Shaping a minibinder for the toxin RelE

How does a small protein grip a surface where greasy side chains sit among charged ones? It has to cover the nonpolar patches without burying charges that lack a partner. That is the problem posed by this site on RelE, a bacterial addiction module toxin.

The target sequence: MMEIFWTMLASQDRKRIREYIAEQNLMAAIELDERIGYSASSLAGQPYKGRNGRVEGTRELVIHPHFVLVYEVDSQWGKVYILRVLHTAQKWP

The starting binder, 78 residues long: QRVYRPFSADDLSPEDKARLPSLSDEEFEEFAMQVQRDFLGPEAVAAGPFDFDESAFVALVETHMRVRRLRHRLIAAQ

Folding the sequences together gives this model.
């Protein structure tokens, strides 16, 4: 099984998302943060379920219509690096 | 339009390259974010998940990947 690693930038993305949503609805922020964490963890057993990312060598997992995990699979080292968690005003395709 | 050039090993000092293999994973992530900030500029890193610039987003991801791959090559060369 692959080991999941959160980059510092991705961890900051996650924190900023949590803080932004919590200002509007604390329960929604908690639920979304749990969904982000669960989705990232699911990559340990299914590292390739996300689609090919817009950055060569990356993949993207849509975790919510407006939120995506950007990650890289490093099979040589047995790791999945969570590189960013991004929001888009348009639904993620 | 901001144009970002690719990161390469020559963008790190010999001192930084020498210590890369010995960093813990946590130390490496701090190092990589500092490289992103220094190489791409603080504005690229400061943009959050809601306000990201597409070209900065691409450059940030590519820079982290290249720094980490360099570290892995240096570890393997030991």
């Amino acid at each position: 099984m692959m080991e999941i690693f959160w980059t510092m930038l991705a961890s900051q993305d996650r924190k900023r998302i949590r803080e932004y949503i919590a200002e509007q609805n604390l329960m929604a922020a908690i639920e979304l943060d749990e969904r982000i964490g669960y989705s990232a963890s699911s990559l340990a057993g299914q590292p390739y379920k996300g689609r090919n990312g817009r950055v060569e060598g990356t993949r993207e997992l849509v975790i919510h219509p407006h939120f995506v995990l950007v990650y890289e699979v490093d099979s040589q080292w047995g790791k999945v690096y969570i590189l960013r968690v991004l929001h888009t005003a348009q639904k993620w395709p | 339009q901001r144009v970002y050039r690719p990161f390469s090993a020559d963008d790190l000092s010999p001192e930084d390259k020498a210590r890369l293999p010995s960093l813990s994973d946590e130390e490496f992530e701090e190092f990589a974010m500092q490289v992103q900030r220094d190489f791409l500029g603080p504005e690229a890193v400061a943009a959050g998940p809601f306000d990201f610039d597409e070209s900065a987003f691409v450059a940030l991801v590519e820079t982290h990947m290249r720094v980490r791959r360099l570290r892995h090559r240096l570890i393997a060369a030991q």

All structures and binding effects here come from computational prediction, with nothing measured at the bench.

The binder meets RelE mainly through helix 2, helix 4 and the loop leading into helix 4. Each variant is compared with the baseline, the best design so far, and mutations are always in the binder.

What does P49N+H72W do? Prediction: this variant is expected to be a much weaker binder. Loop residue P49 nestles against target D13, R16, I17 and L86 and shares a backbone hydrogen bond with target H87. Asparagine trades all that for a hydrogen bond to the target's V85 backbone. On helix 4, W72 keeps histidine's contact with target W77 but loses its hydrogen bond to target D74.

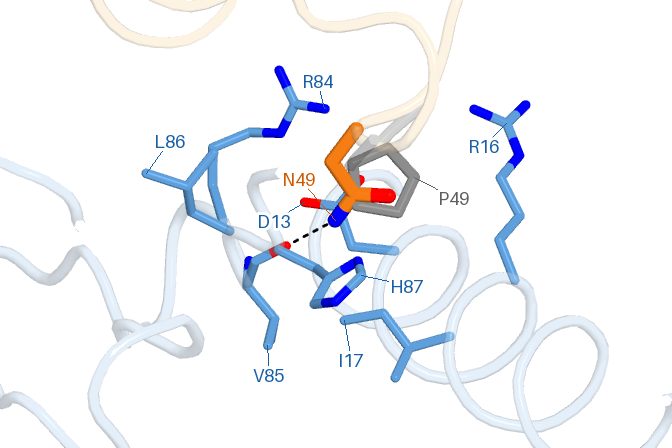
P49N near target D13, R16, V85 and H87, with the old side chain gray, the new one orange and target residues blue. Throughout, dashed lines are the polar contacts of just the one model drawn; some don't hold up in repeat predictions, and the text doesn't count them.

How about H64L+M65N, both on helix 4? Prediction: a weaker binder is expected. H64 rests on target T7, which leucine only grazes. M65 lies across target G57, T58, E72 and L83, while the shorter asparagine just hydrogen bonds to E72, perhaps too little to repay the lost packing.

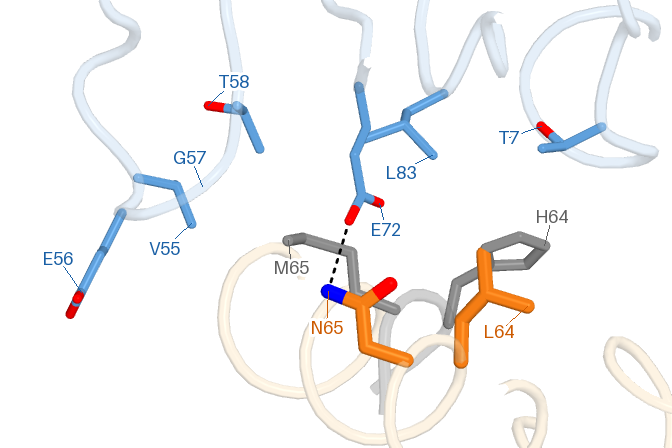
H64L+M65N beside target T7, T58, E72 and L83.

And P49H+M65R? Prediction: expect a much weaker binder. Arginine forms a salt bridge with target E72 but gives up methionine's other contacts. In the loop, histidine loses target L86 and the backbone bond to target H87.

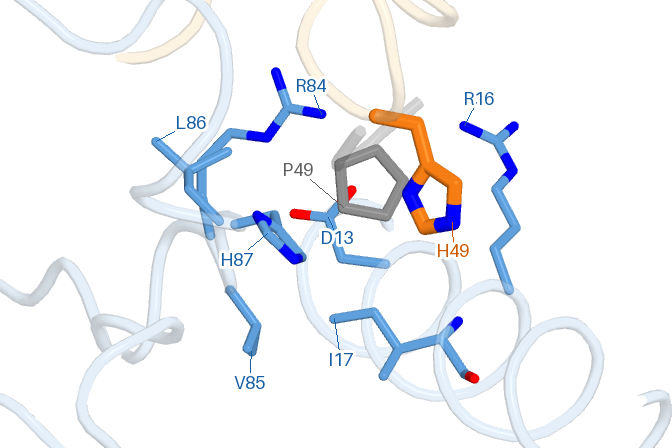
P49H among target D13, R16, I17 and H87.

What happens with E62L+I75Y on helix 4? Prediction: the result is expected to be a weaker binder. Position 62 still meets target V55, and position 75 still meets target W77, so the contacts do not explain the decline.

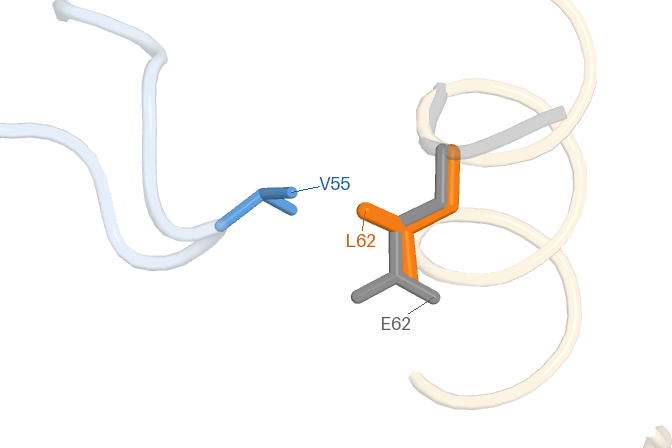
E62L next to target V55.

Does E30V+E62Q change anything? Prediction: binding is expected to stay about the same, and the baseline stands. On helix 2, valine leans on target M8 as glutamate did, while Q62 eases away from target V55. Neither negative charge appears essential.

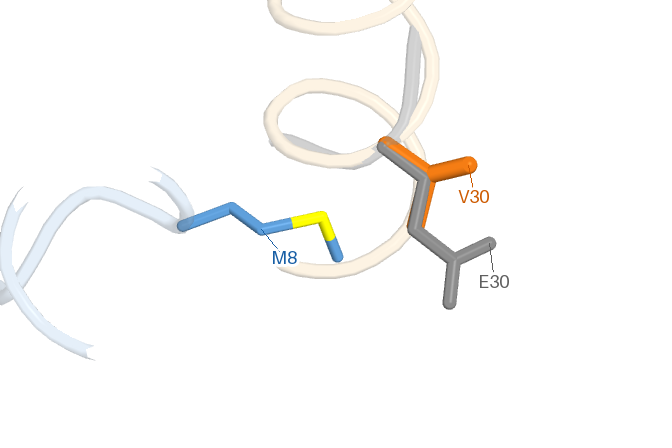
E30V next to target M8.

What comes of F52K+H64L? Prediction: a far weaker binder is expected. In the baseline, loop residue F52 covers target L86 and H64 touches target T7. The variant cannot be placed reliably, so its contacts are unknown, though a charged lysine plausibly suits a leucine neighbor poorly.

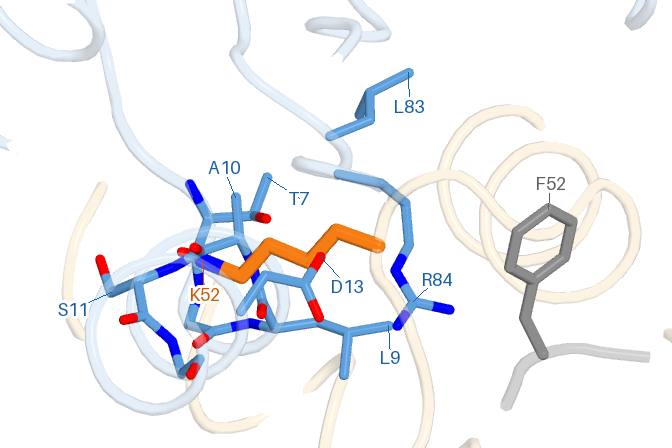
F52K, overlaid on the baseline pose, with target L9, Q12, D13 and R84.

How does P49F+V58M fare? Prediction: it is expected to be a weaker binder. F49 reaches target I17, Y20 and H87 but lacks proline's backbone bond, and binder F50 loses I17 and H87, as though the rings compete for space. On helix 4, M58 retains valine's contact with target V55.

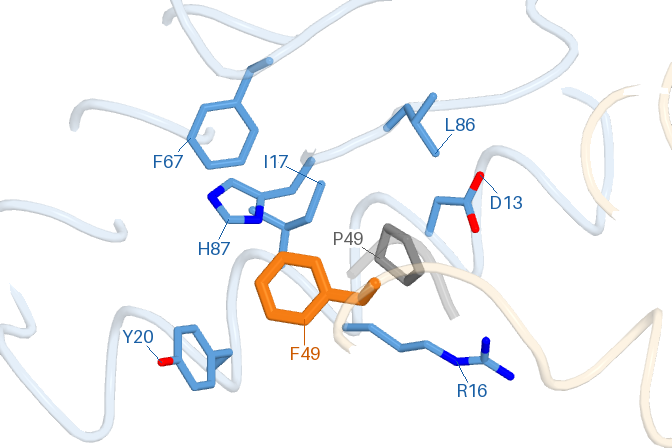
P49F near target I17, Y20 and H87.

What about P49Y+H64T? Prediction: this pair is expected to make a much weaker binder. Tyrosine keeps only target D13 and I17 from proline's partners, and the small threonine loses hold of target T7. The backbone bond from binder A46 to target R16 also disappears.

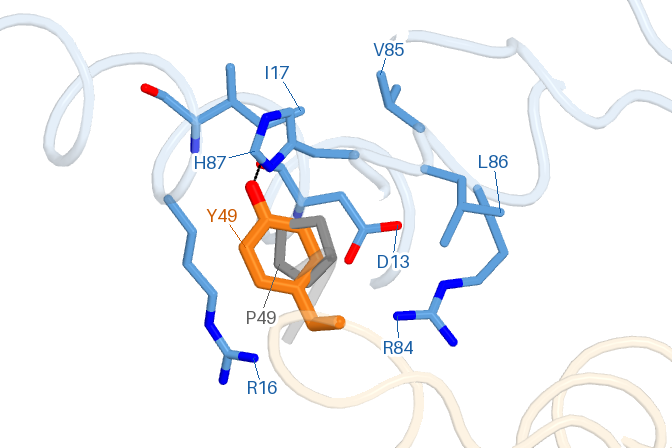
P49Y among target D13, R16, I17 and L86.

Where does E29H+E54L lead? Prediction: expect a far weaker binder. In the baseline, E29 on helix 2 lies against target T7, and E54 on helix 4 forms a salt bridge with target R54. Losing either could matter, but the variant has no dependable modelled position to inspect.

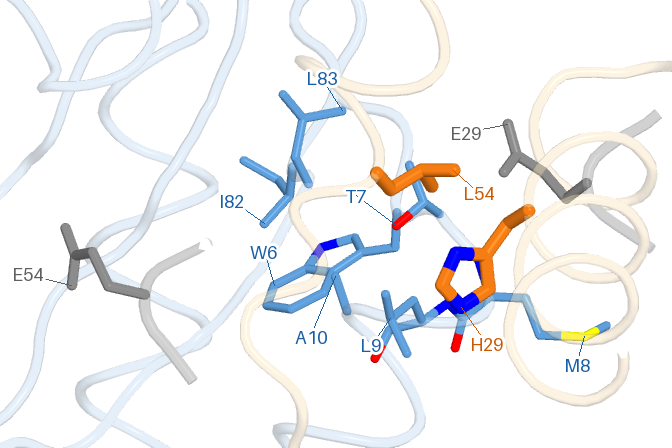
E29H+E54L, overlaid on the baseline pose, with target T7, M8, L9 and L83.

What does E30V+H64Y bring? Prediction: it is expected to be a stronger binder, and it becomes the baseline. Y64 keeps histidine's contact with target T7 and adds target L83, while V30 only brushes target M8. E30V made little difference in its earlier pairing, which hints that the longer aromatic side chain helps, although H64Y is not tested alone.

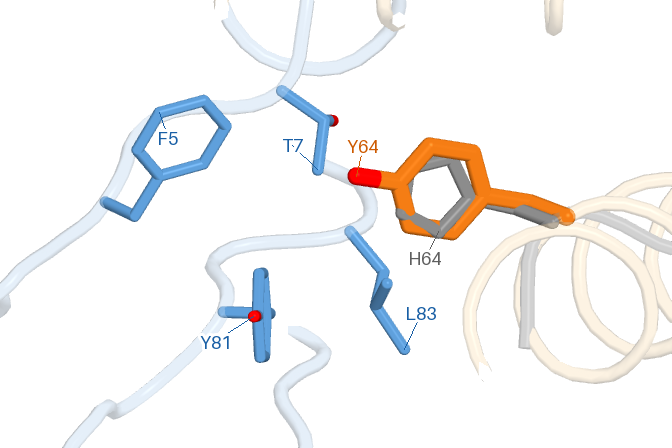
H64Y beside target F5, T7, Y81 and L83.

How does E29F+P49E compare? Prediction: a much weaker binder is expected. Baseline E29 now touches target F5, T7 and M8 and hydrogen bonds to the M8 backbone, which a phenylalanine side chain cannot do. E49 could also repel target D13. Both ideas are tentative, since no reliable binding arrangement emerges.

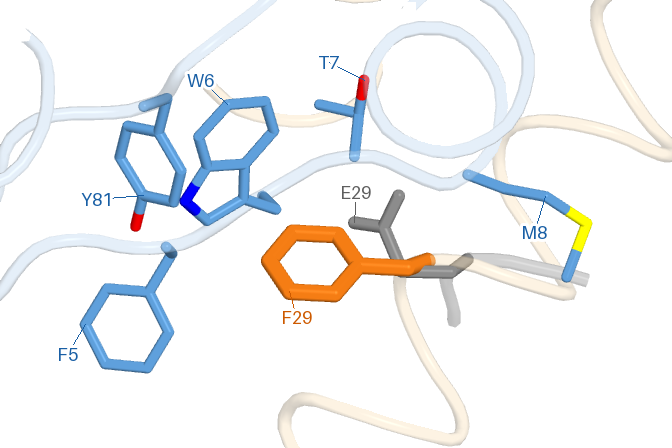
E29F near target F5, T7 and M8.

And Q36V+F52M? Prediction: this should be a comparable binder, and neither mutation is kept. Q36 on helix 2 only skims target L9, and valine finds no lasting partner. M52 exchanges phenylalanine's packing against target L86 for a faint touch on target R84, apparently at little cost.

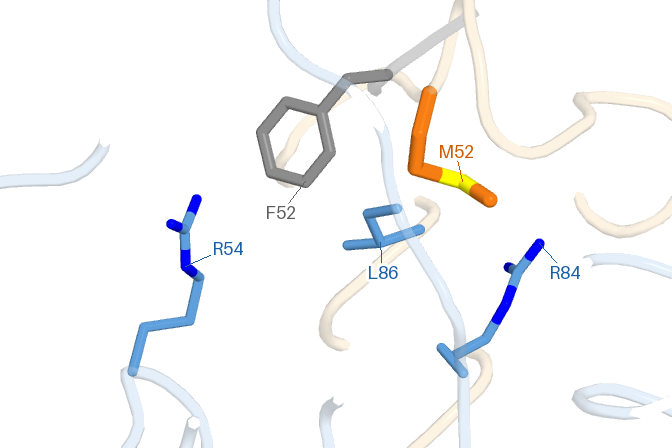
F52M near target R54, R84 and L86.

What follows from F57L+R68V on helix 4? Prediction: little change in binding is expected, so the baseline stays. L57 keeps target R84 and L86, loses R54, V55 and V70, and gains W92. V68 keeps target Y81 but drops the salt bridge to target E72. New contacts elsewhere, including binder V61 with target L83, may compensate.

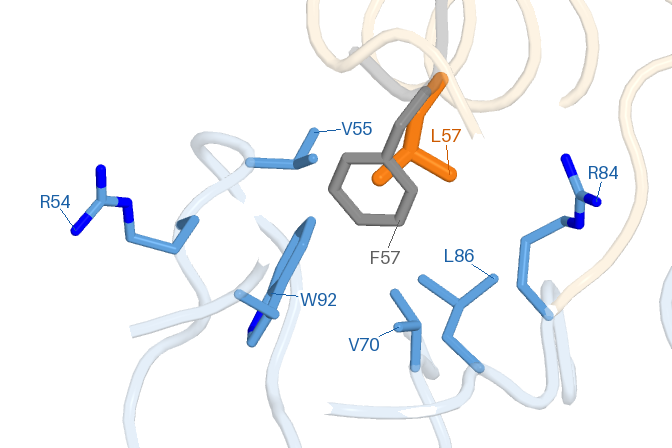
F57L among target V55, V70, R84, L86 and W92.

How about Q36M+F52I? Prediction: a stronger binder is expected, and both mutations join the baseline. M36 has no persistent target contact, while I52 sits against target L86 as phenylalanine did. A branched side chain might fit better there, but the contacts neither explain the gain nor show which mutation supplies it.

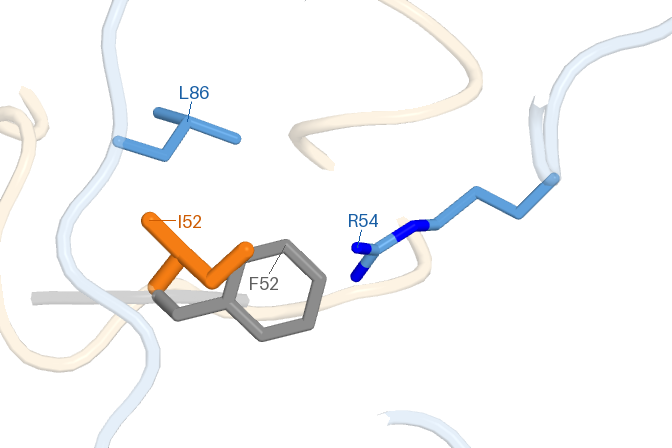
F52I beside target R54 and L86.

What does D16S+E62Q do? Prediction: the binder is expected to be neither stronger nor weaker, and the baseline holds. Position 16, on helix 1, has no stable target contact before or after. Position 62 merely grazes target V55 either way.

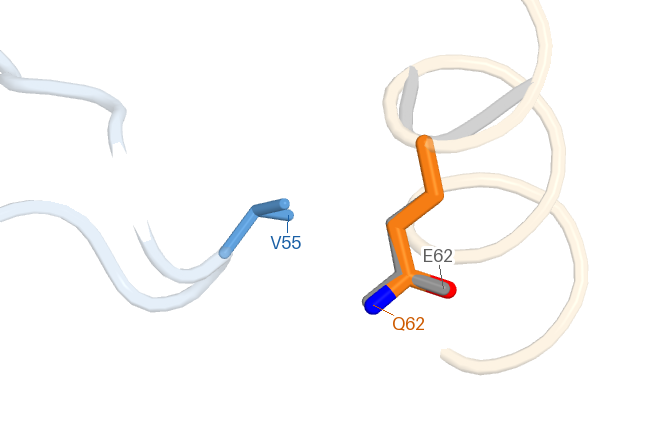
E62Q next to target V55.

What happens with G48W+Y64W? Prediction: this variant is expected to be a weaker binder. Loop residue G48 lightly touches the target, whereas W48 presses against target R16 and Y20. W64 adds target Y81 to T7 and L83. However, binder A47 loses its backbone bond to target R84. Replacing flexible glycine may strain the loop, though either tryptophan could be responsible.

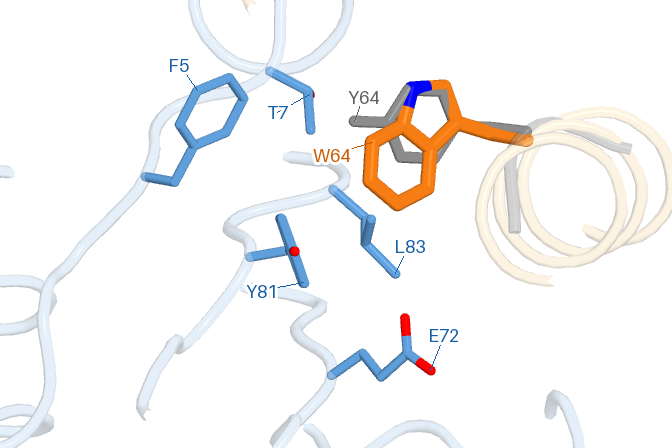
Y64W among target T7, Y81 and L83.

How does E62Q+M65I fare? Prediction: a similar binder is expected, leaving the baseline unchanged. Q62 settles more firmly against target V55. I65 loses target G57 and T58 but keeps E72 and L83, which suggests that a shorter nonpolar side chain can serve here.

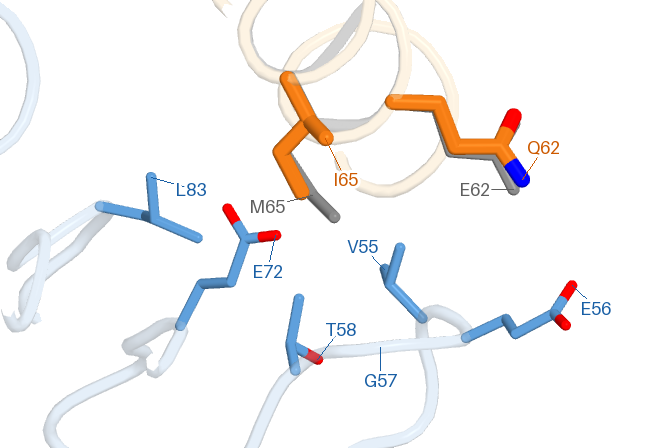
E62Q+M65I near target V55, G57, T58, E72 and L83.

The best design overall carries E30V+Q36M+F52I+H64Y. It is expected to be a much stronger binder than the starting design, and its interface is modelled with confidence.

Its sequence: QRVYRPFSADDLSPEDKARLPSLSDEEFEVFAMQVMRDFLGPEAVAAGPFDIDESAFVALVETYMRVRRLRHRLIAAQ

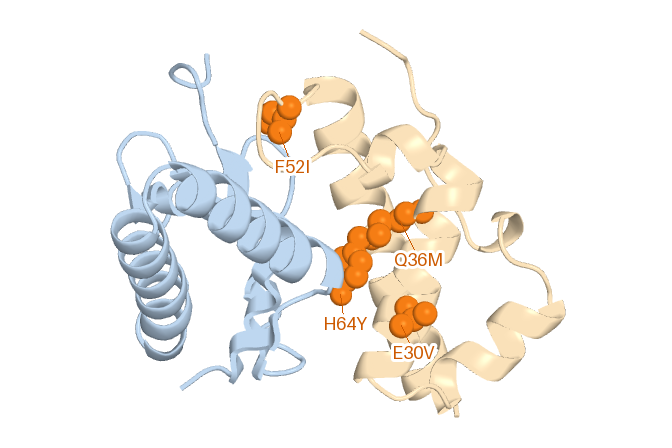
The final complex, with the target pale blue, the binder pale orange and the side chains of E30V+Q36M+F52I+H64Y as orange spheres.

So what does RelE want from a binder? In the loop, the predictions favor proline at 49, with its backbone bonded to target H87, followed by aromatic F50 against target I17 and Y20, and a nonpolar residue such as isoleucine at 52 over target L86. On helix 2, they favor keeping E29 at the target's M8 backbone, while D25 pairs with target K79 and M33 covers target M8 and L9.

Along helix 4, the favored design places nonpolar side chains at 57, 58, 60, 61 and 65, with tyrosine at 64 spanning target T7 and L83. R68 and R69 answer the charge of target E72, and H72 and I75 rest on target W77. There appears to be some latitude at 30, 57, 62, 65 and 68.

Because the mutations come in pairs, individual blame is uncertain. Still, the predictions argue against replacing P49 or E29, putting a charge at 52 or a polar residue at 65, shrinking position 64, and adding bulky rings at the expense of the loop's backbone hydrogen bonds.